Designing a minibinder against a Methanohalobium TPR protein

Let us begin with a tyrosine on a helix near the start of our target, a tetratricopeptide TPR_2 repeat protein from Methanohalobium. Our 83-residue minibinder surrounds that ring with side chains from its second and third helices. Every structure and binding effect here is predicted by computation, not measured at the bench.

The target: MSTNQDNKNNDSINNEEQILLYEKLTNLSEYIENEQFEDALELCNGLLDKYPEYTPVMLSKANVLSFLERYDEALITYDKILELEPENSQVLYAKAITLSKLGNYHDSILILNDLISYDPDNSYYWIARGFNYYDLNQFHDALQDFESAQHLDPENEKLNELVNLLEKEAD

The starting binder: MTDEEIDELVRELENAPGNREKVRQAFRYLLHRAYERYAELRESGDPDVEGAKELFELVFRNYEAFIGRVRFGRNLEDLRDRR

Computed backbone of the complex, before any changes:
């Protein structure tokens, strides 16, 4: 059964690369949990040198760049992921939030409009769009979005406090 | 179960005060356990190793989505009137 032995050797080489990859992904999560973001970014870049289109690590890189407040670089990375996975809602959401952080509220709203259209039961999308409207001083639209989120998640105490605060401002 | 269904469940779990930290700890634990399970099954040559690989990748992918949402989602305490 030397043919099986040769296949095991080839599988071992692939398995050795796979176990090393997963070990590095575990280390990456620990860097993120410990807020060692420069170390996390270096590890992401090293992994992407070997696996240039491995979208979970591309997302980790974009998240880490956002933690470092390097939002323009994060947007570039999100766009590269979306070239590979155009309908990835998790990446679209992250891009919308990052655009909002940069003050690009209307572009963020356009993305969130699409996300809400596909998944109107996701309260995070309504909350995010509400904050964009709030930052645009469109307080009635912001309140409507936060109330839609509140309907989806009525036990969210912080959301209930937000709605109460905005009801005062809308008056 | 799809990634969207898992993401929805995670969002539901995190919405009470303190639950985000518990969910973070759960993801950290699950990722390490999934890695250890994969390594164990790989070492033994168990055919379930492909399932363990799929589980690790699922956990990692959803951990990254959770971290992105929790960290980037506007904190409800970040209202303009609190600036």
């Amino acid at each position: 059964m030397s043919t099986n032995q040769d296949n095991k050797n080839n599988d071992s080489i692939n398995n050795e690369e796979q176990i090393l990859l997963y070990e590095k992904l575990t280390n990456l999560s620990e860097y993120i949990e410990n807020e060692q973001f420069e170390d996390a970014l270096e590890l992401c870049n090293g992994l992407l040198d070997k696996y240039p289109e491995y979208t979970p690590v591309m997302l980790s890189k974009a998240n880490v760049l956002s933690f470092l407040e390097r939002y323009d670089e994060a947007l570039i990375t999100y766009d590269k992921i979306l070239e590979l996975e155009p309908e990835n809602s998790q990446v679209l959401y992250a891009k919308a939030i990052t655009l909002s952080k940069l003050g690009n509220y209307h572009d963020s709203i356009l993305i969130l409009n699409d996300l809400i259209s596909y998944d109107p039961d996701n309260s995070y999308y309504w909350i995010a769009r509400g904050f964009n409207y709030y930052d645009l001083n469109q307080f009635h639209d912001a309140l409507q979005d936060f109330e839609s989120a509140q309907h989806l998640d009525p036990e969210n105490e912080k959301l209930n406090e937000l709605v109460n605060l905005l009801e005062k401002e809308a008056d | 179960m799809t990634d969207e269904e898992i993401d929805e469940l995670v969002r539901e779990l995190e919405n009470a005060p303190g639950n985000r930290e518990k969910v973070r700890q759960a993801f950290r634990y699950l990722l390490h356990r999934a890695y250890e399970r994969y390594a164990e099954l790989r070492e033994s040559g168990d055919p379930d190793v492909e399932g363990a690989k799929e589980l690790f990748e699922l956990v990692f992918r959803n951990y990254e989505a959770f971290i992105g949402r929790v960290r980037f989602g506007r904190n409800l305490e970040d209202l303009r009137d609190r600036r």

That tyrosine is target Tyr22. All mutations are in the binder, and we compare each mutant with the parent sequence, the best design so far.

Mutant 1. We evaluate p.Asp7Tyr/p.Arg42Phe, and the predicted effect on binding is neutral. In helix 2, Phe42 keeps the arginine's contacts with target Asn15 and Ile19 and adds Glu16. In helix 1, position 7 loses its faint touch on target Gln90, while Arg11 and Glu14 release target Tyr124. Gains and losses may cancel.

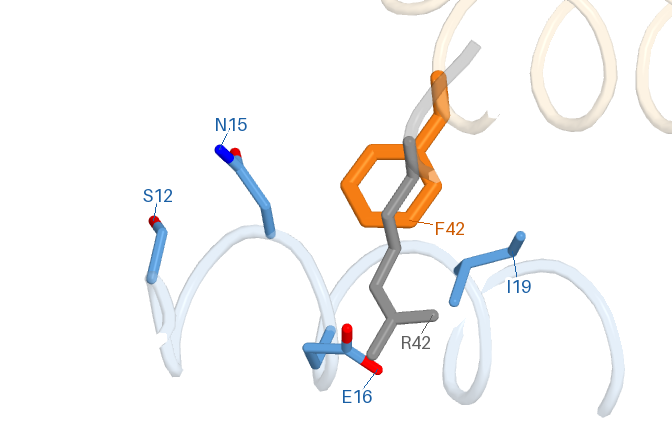
The p.Arg42Phe site near target Asn15, Glu16 and Ile19, with the old side chain gray, the new one orange and target residues blue. The close-ups each come from a single predicted structure, whose polar contacts are dashed; the description keeps to bonds found in a majority of the models.

Mutant 2. With p.Ile67Leu, the binder is predicted to bind about as strongly as the parent sequence. This helix 3 side chain leaves target Phe67 for Ile32 and Glu33. Moving the branch point apparently trades one packing surface for another.

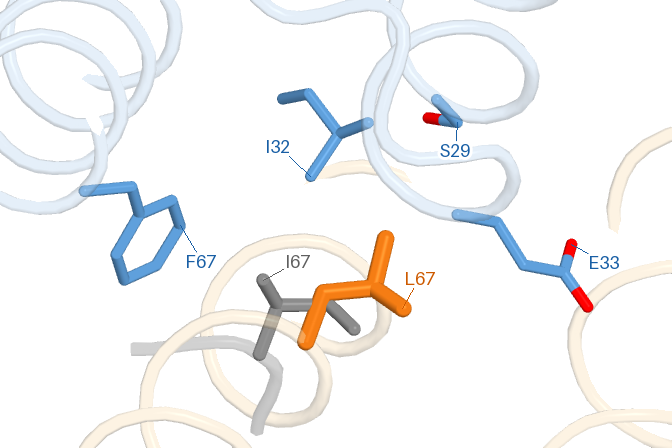
The p.Ile67Leu site with target Ile32, Glu33 and Phe67.

Mutant 3. Once p.Leu31Phe is made, we expect a looser grip. In helix 2, the leucine rests on target Thr26, and the ring also reaches Leu25 and Ser29. But binder Tyr35 and Tyr38 lose target Ile19, so the extra bulk may unseat the helix farther along.

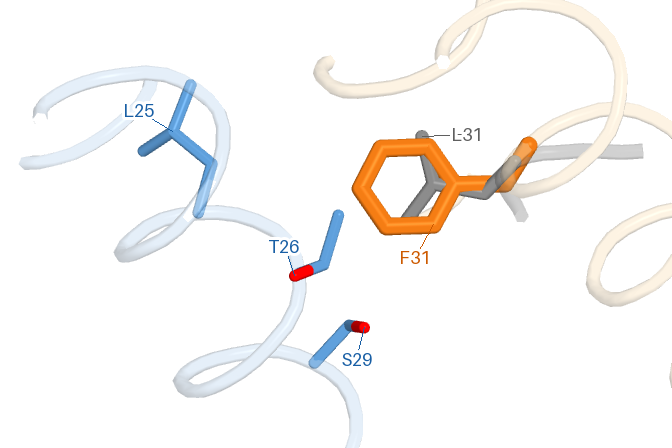
The p.Leu31Phe site with target Leu25, Thr26 and Ser29.

Mutant 4. Carrying p.Tyr63Arg, the design is a stronger binder in the prediction. The tyrosine in helix 3 hydrogen-bonds to target Glu33 and the backbone of Ser29. Arginine keeps that backbone bond, adds one to the serine's side chain and makes a salt bridge with Glu33. A positive charge seems to suit this acidic patch, and the mutant becomes the parent sequence.

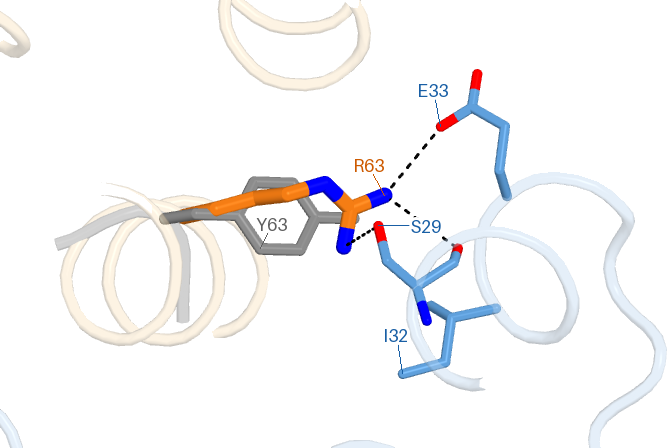
The p.Tyr63Arg site with target Ser29, Ile32 and Glu33.

Mutant 5. We evaluate p.Ile67Leu on this new background, and the computed call is strongly unfavorable. Isoleucine lies against target Phe67, but with leucine the complex cannot be placed reliably, so we have no new contacts to read. Only Arg63, a helical turn away, distinguishes this from mutant 2, suggesting that the positions depend on each other.

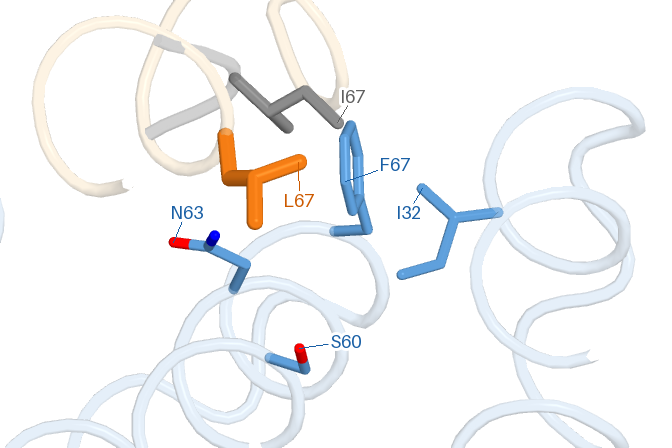
The p.Ile67Leu mutant laid onto the earlier design's pose, with target Ile32, Ser60, Asn63 and Phe67.

Mutant 6. With p.His32Gln, modelled binding is about as strong as before. The histidine in helix 2 contacts target Thr26 and hydrogen-bonds to Glu30, whereas glutamine only grazes Thr26. That bond appears dispensable.

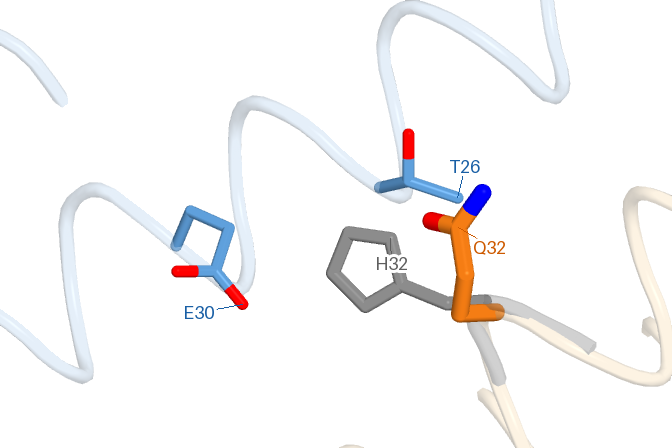
The p.His32Gln site with target Thr26 and Glu30.

Mutant 7. Once p.Glu21Lys/p.Glu77Val is made, the predicted grip is far looser. Position 77, in the tail, gives up its salt bridge with target Lys158, and Arg28 loses its bridge to target Glu33. Position 21, in helix 2, has no lasting target contact in either form. We cannot separate the two mutations here.

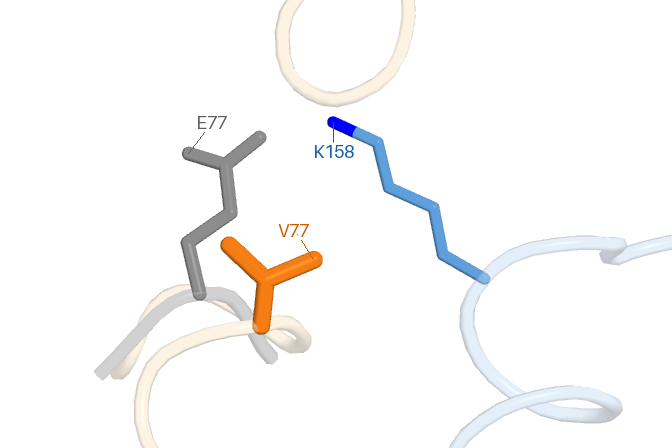
The p.Glu77Val site with target Lys158.

Mutant 8. Carrying p.Lys53Gln/p.Glu77Val, the binder is expected to match the parent sequence. In helix 3, Gln53 stays on target Tyr22 but drops the lysine's hydrogen bond to Gln18. The bridge to target Lys158 disappears again, so its loss alone is unlikely to explain mutant 7.

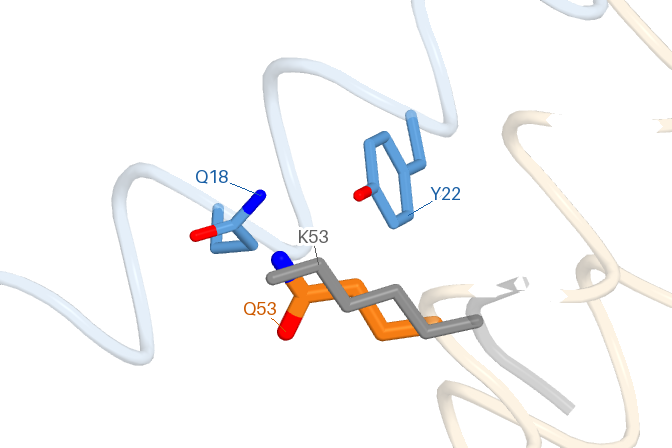
The p.Lys53Gln site with target Gln18 and Tyr22.

Mutant 9. We evaluate p.Ala39Leu/p.Arg61Met, and the prediction is unfavorable. Leu39 in helix 2 settles onto target Ile19, which alanine only brushes, and Met61 in helix 3 adds target Leu59 to its contact with Pro56. However, binder Tyr35 loses Ile19, Arg42 loses a hydrogen bond to target Asn15, and Arg71 loses its salt bridge with target Glu35. The added hydrophobic contact may displace more useful interactions.

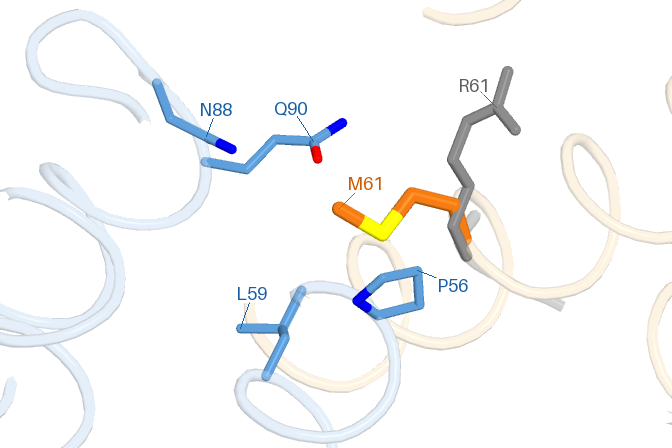
The p.Arg61Met site with target Pro56, Leu59, Asn88 and Gln90.

Mutant 10. With p.Asn75Lys, computed binding is essentially unchanged. At the end of helix 3, both side chains only skim target Phe131, and the new charge finds no partner.

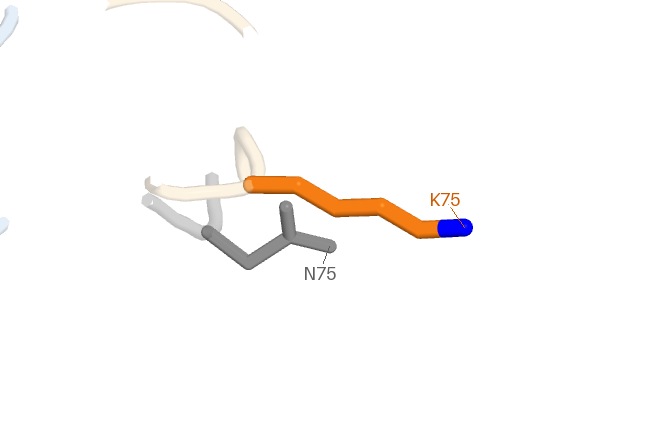
The p.Asn75Lys site, with no target residue close enough to draw.

Mutant 11. Once p.Glu64Ile/p.Glu77Val is made, we predict a tighter grip. In helix 3, Glu64 hydrogen-bonds to target Ser60, whereas isoleucine packs against both Ser29 and Ser60. Val77 again forfeits the bridge to target Lys158, while Arg11 gains one to target Asp119. Removing a partly buried charge at position 64 plausibly helps, though that mutation is not tested alone. Both go into the parent sequence.

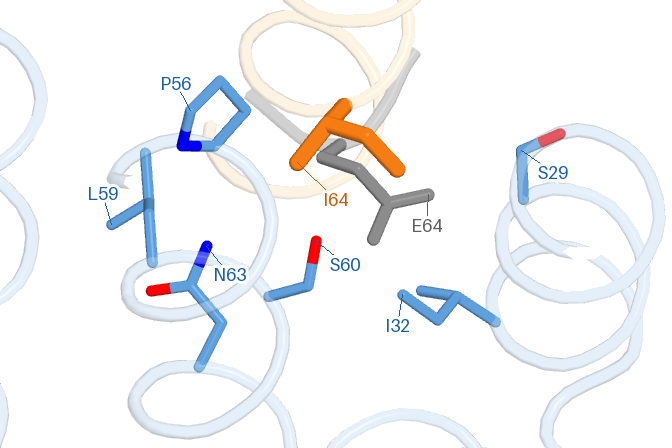
The p.Glu64Ile site with target Ser29, Leu59, Ser60 and Asn63.

Mutant 12. Carrying p.Tyr38Phe/p.Arg80Glu, the binder is no different in predicted strength. Phe38 in helix 2 retains the contacts with target Gln18, Ile19 and Tyr22, suggesting that the ring matters more than the hydroxyl. In the tail, Arg80 has no regular partner, and glutamate sits near the like charge of target Glu161 without evident net cost.

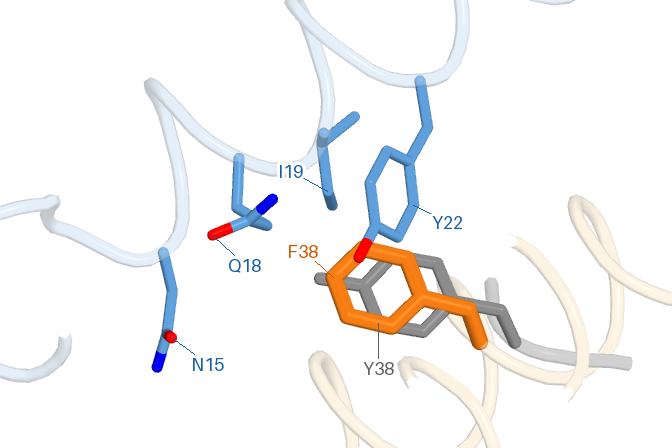
The p.Tyr38Phe site with target Asn15, Gln18, Ile19 and Tyr22.

Mutant 13. We evaluate p.Asn15Lys/p.Lys53Gln, and the computed call is favorable. The asparagine in helix 1 hardly reaches the target, but lysine hydrogen-bonds to the backbone of target Leu152 and lies against Asp153. Position 53 stays on target Tyr22. Lysine's reach toward an acidic loop is the likelier explanation, although the mutations arrive together. We carry both forward.

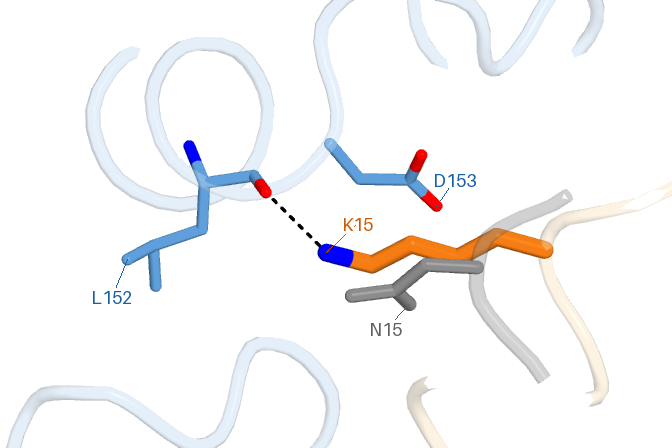
The p.Asn15Lys site with target Leu152 and Asp153.

Mutant 14. With p.Phe60Tyr/p.Arg82Asp, the binder is predicted to bind about as well as the parent sequence. Tyr60 in helix 3 keeps the packing on target Leu25, Ser29 and Pro56 and adds a hydrogen bond to Ser60. In the tail, Asp82 abandons the arginine's contact with target Phe131 and salt bridge with Asp135. These effects may offset each other.

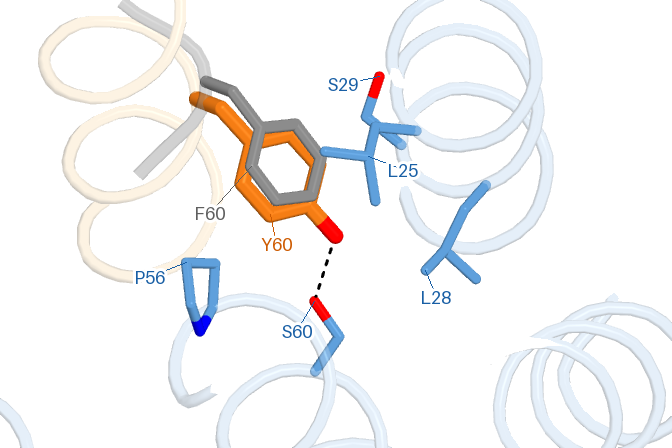
The p.Phe60Tyr site with target Leu25, Ser29, Pro56 and Ser60.

Mutant 15. Once p.Pro17Lys/p.Arg24Lys is made, the modelled grip is much looser. In helix 2, Lys24 fails to keep the arginine's salt bridge with target Glu33, while Arg20 and His32 lose hydrogen bonds to target Tyr124 and Glu30, respectively. Position 17 stays clear of the target, but proline may stiffen the loop leading into this helix.

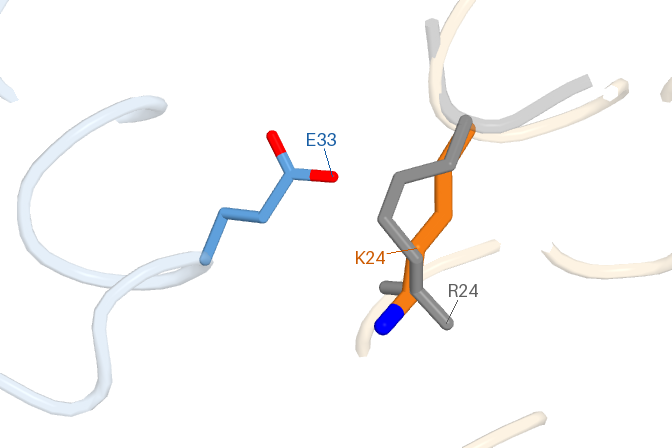
The p.Arg24Lys site with target Glu33.

Mutant 16. Carrying p.Asn75Lys/p.Leu76Glu, the binder is expected to equal the parent sequence. Lys75 comes only faintly into contact with target Phe131, and Glu76, in the tail, leans on that ring as leucine does. This edge seems tolerant of charge.

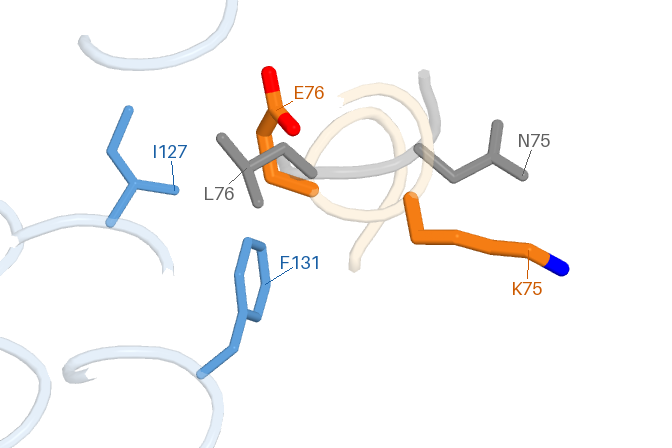
The p.Asn75Lys/p.Leu76Glu sites with target Ile127 and Phe131.

Mutant 17. We evaluate p.Arg24Lys/p.Phe60Tyr, and the predicted call is neutral. Lys24 again loses the bridge to target Glu33, and Tyr60 again bonds to target Ser60. Unless that bond compensates, this points toward replacing Pro17 as the trouble in mutant 15.

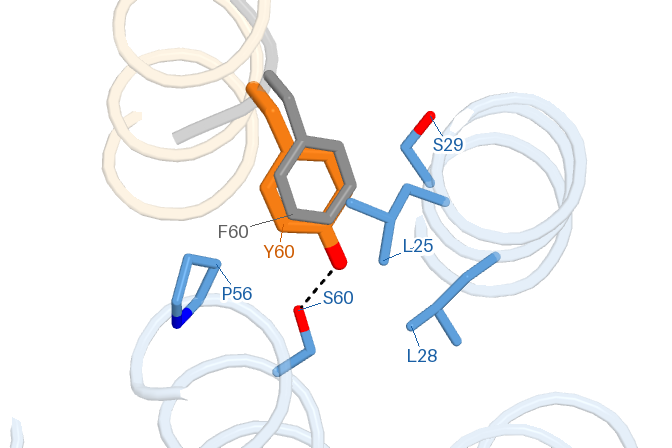
The p.Phe60Tyr site with target Leu25, Ser29, Pro56 and Ser60.

Our best design is therefore mutant 13, carrying p.Asn15Lys/p.Lys53Gln/p.Tyr63Arg/p.Glu64Ile/p.Glu77Val. It is predicted to bind far better than the starting design, with a confidently modelled interface.

The final binder: MTDEEIDELVRELEKAPGNREKVRQAFRYLLHRAYERYAELRESGDPDVEGAQELFELVFRNRIAFIGRVRFGRNLVDLRDRR

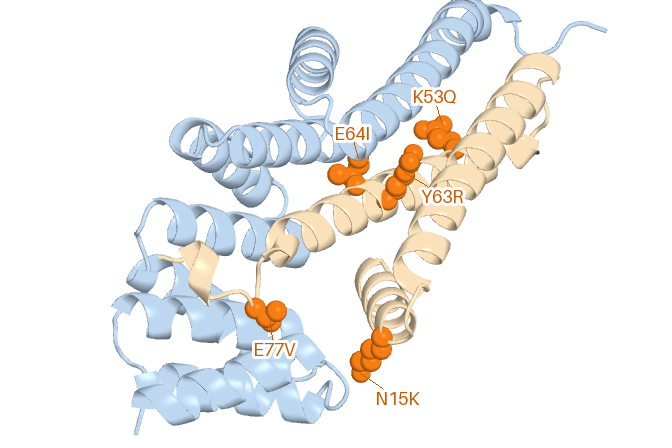
The final complex, target pale blue and binder pale orange, with side chains that differ from the start as orange spheres.

So what does this target want? The predictions favor aromatic rings at binder positions 35, 38, 56 and 60, covering target Ile19, Tyr22, Leu25 and Pro56, with Phe72 against target Phe67 and Ile97. They favor positive side chains toward acidic patches: Arg63, alongside Arg24 and Arg28, facing target Glu30 and Glu33, and probably Lys15 by target Asp153. Between target Ser29 and Ser60, they lean toward hydrophobic isoleucine at binder position 64. Positions 32, 75 and 76 look more forgiving.

The predictions discourage phenylalanine at binder position 31, the combination of Leu39 and Met61, and leucine at 67 once Arg63 is present. They also suggest keeping binder Pro17 and Glu21, which make no lasting target contact, yet are each replaced by lysine in a double mutant with much weaker predicted binding.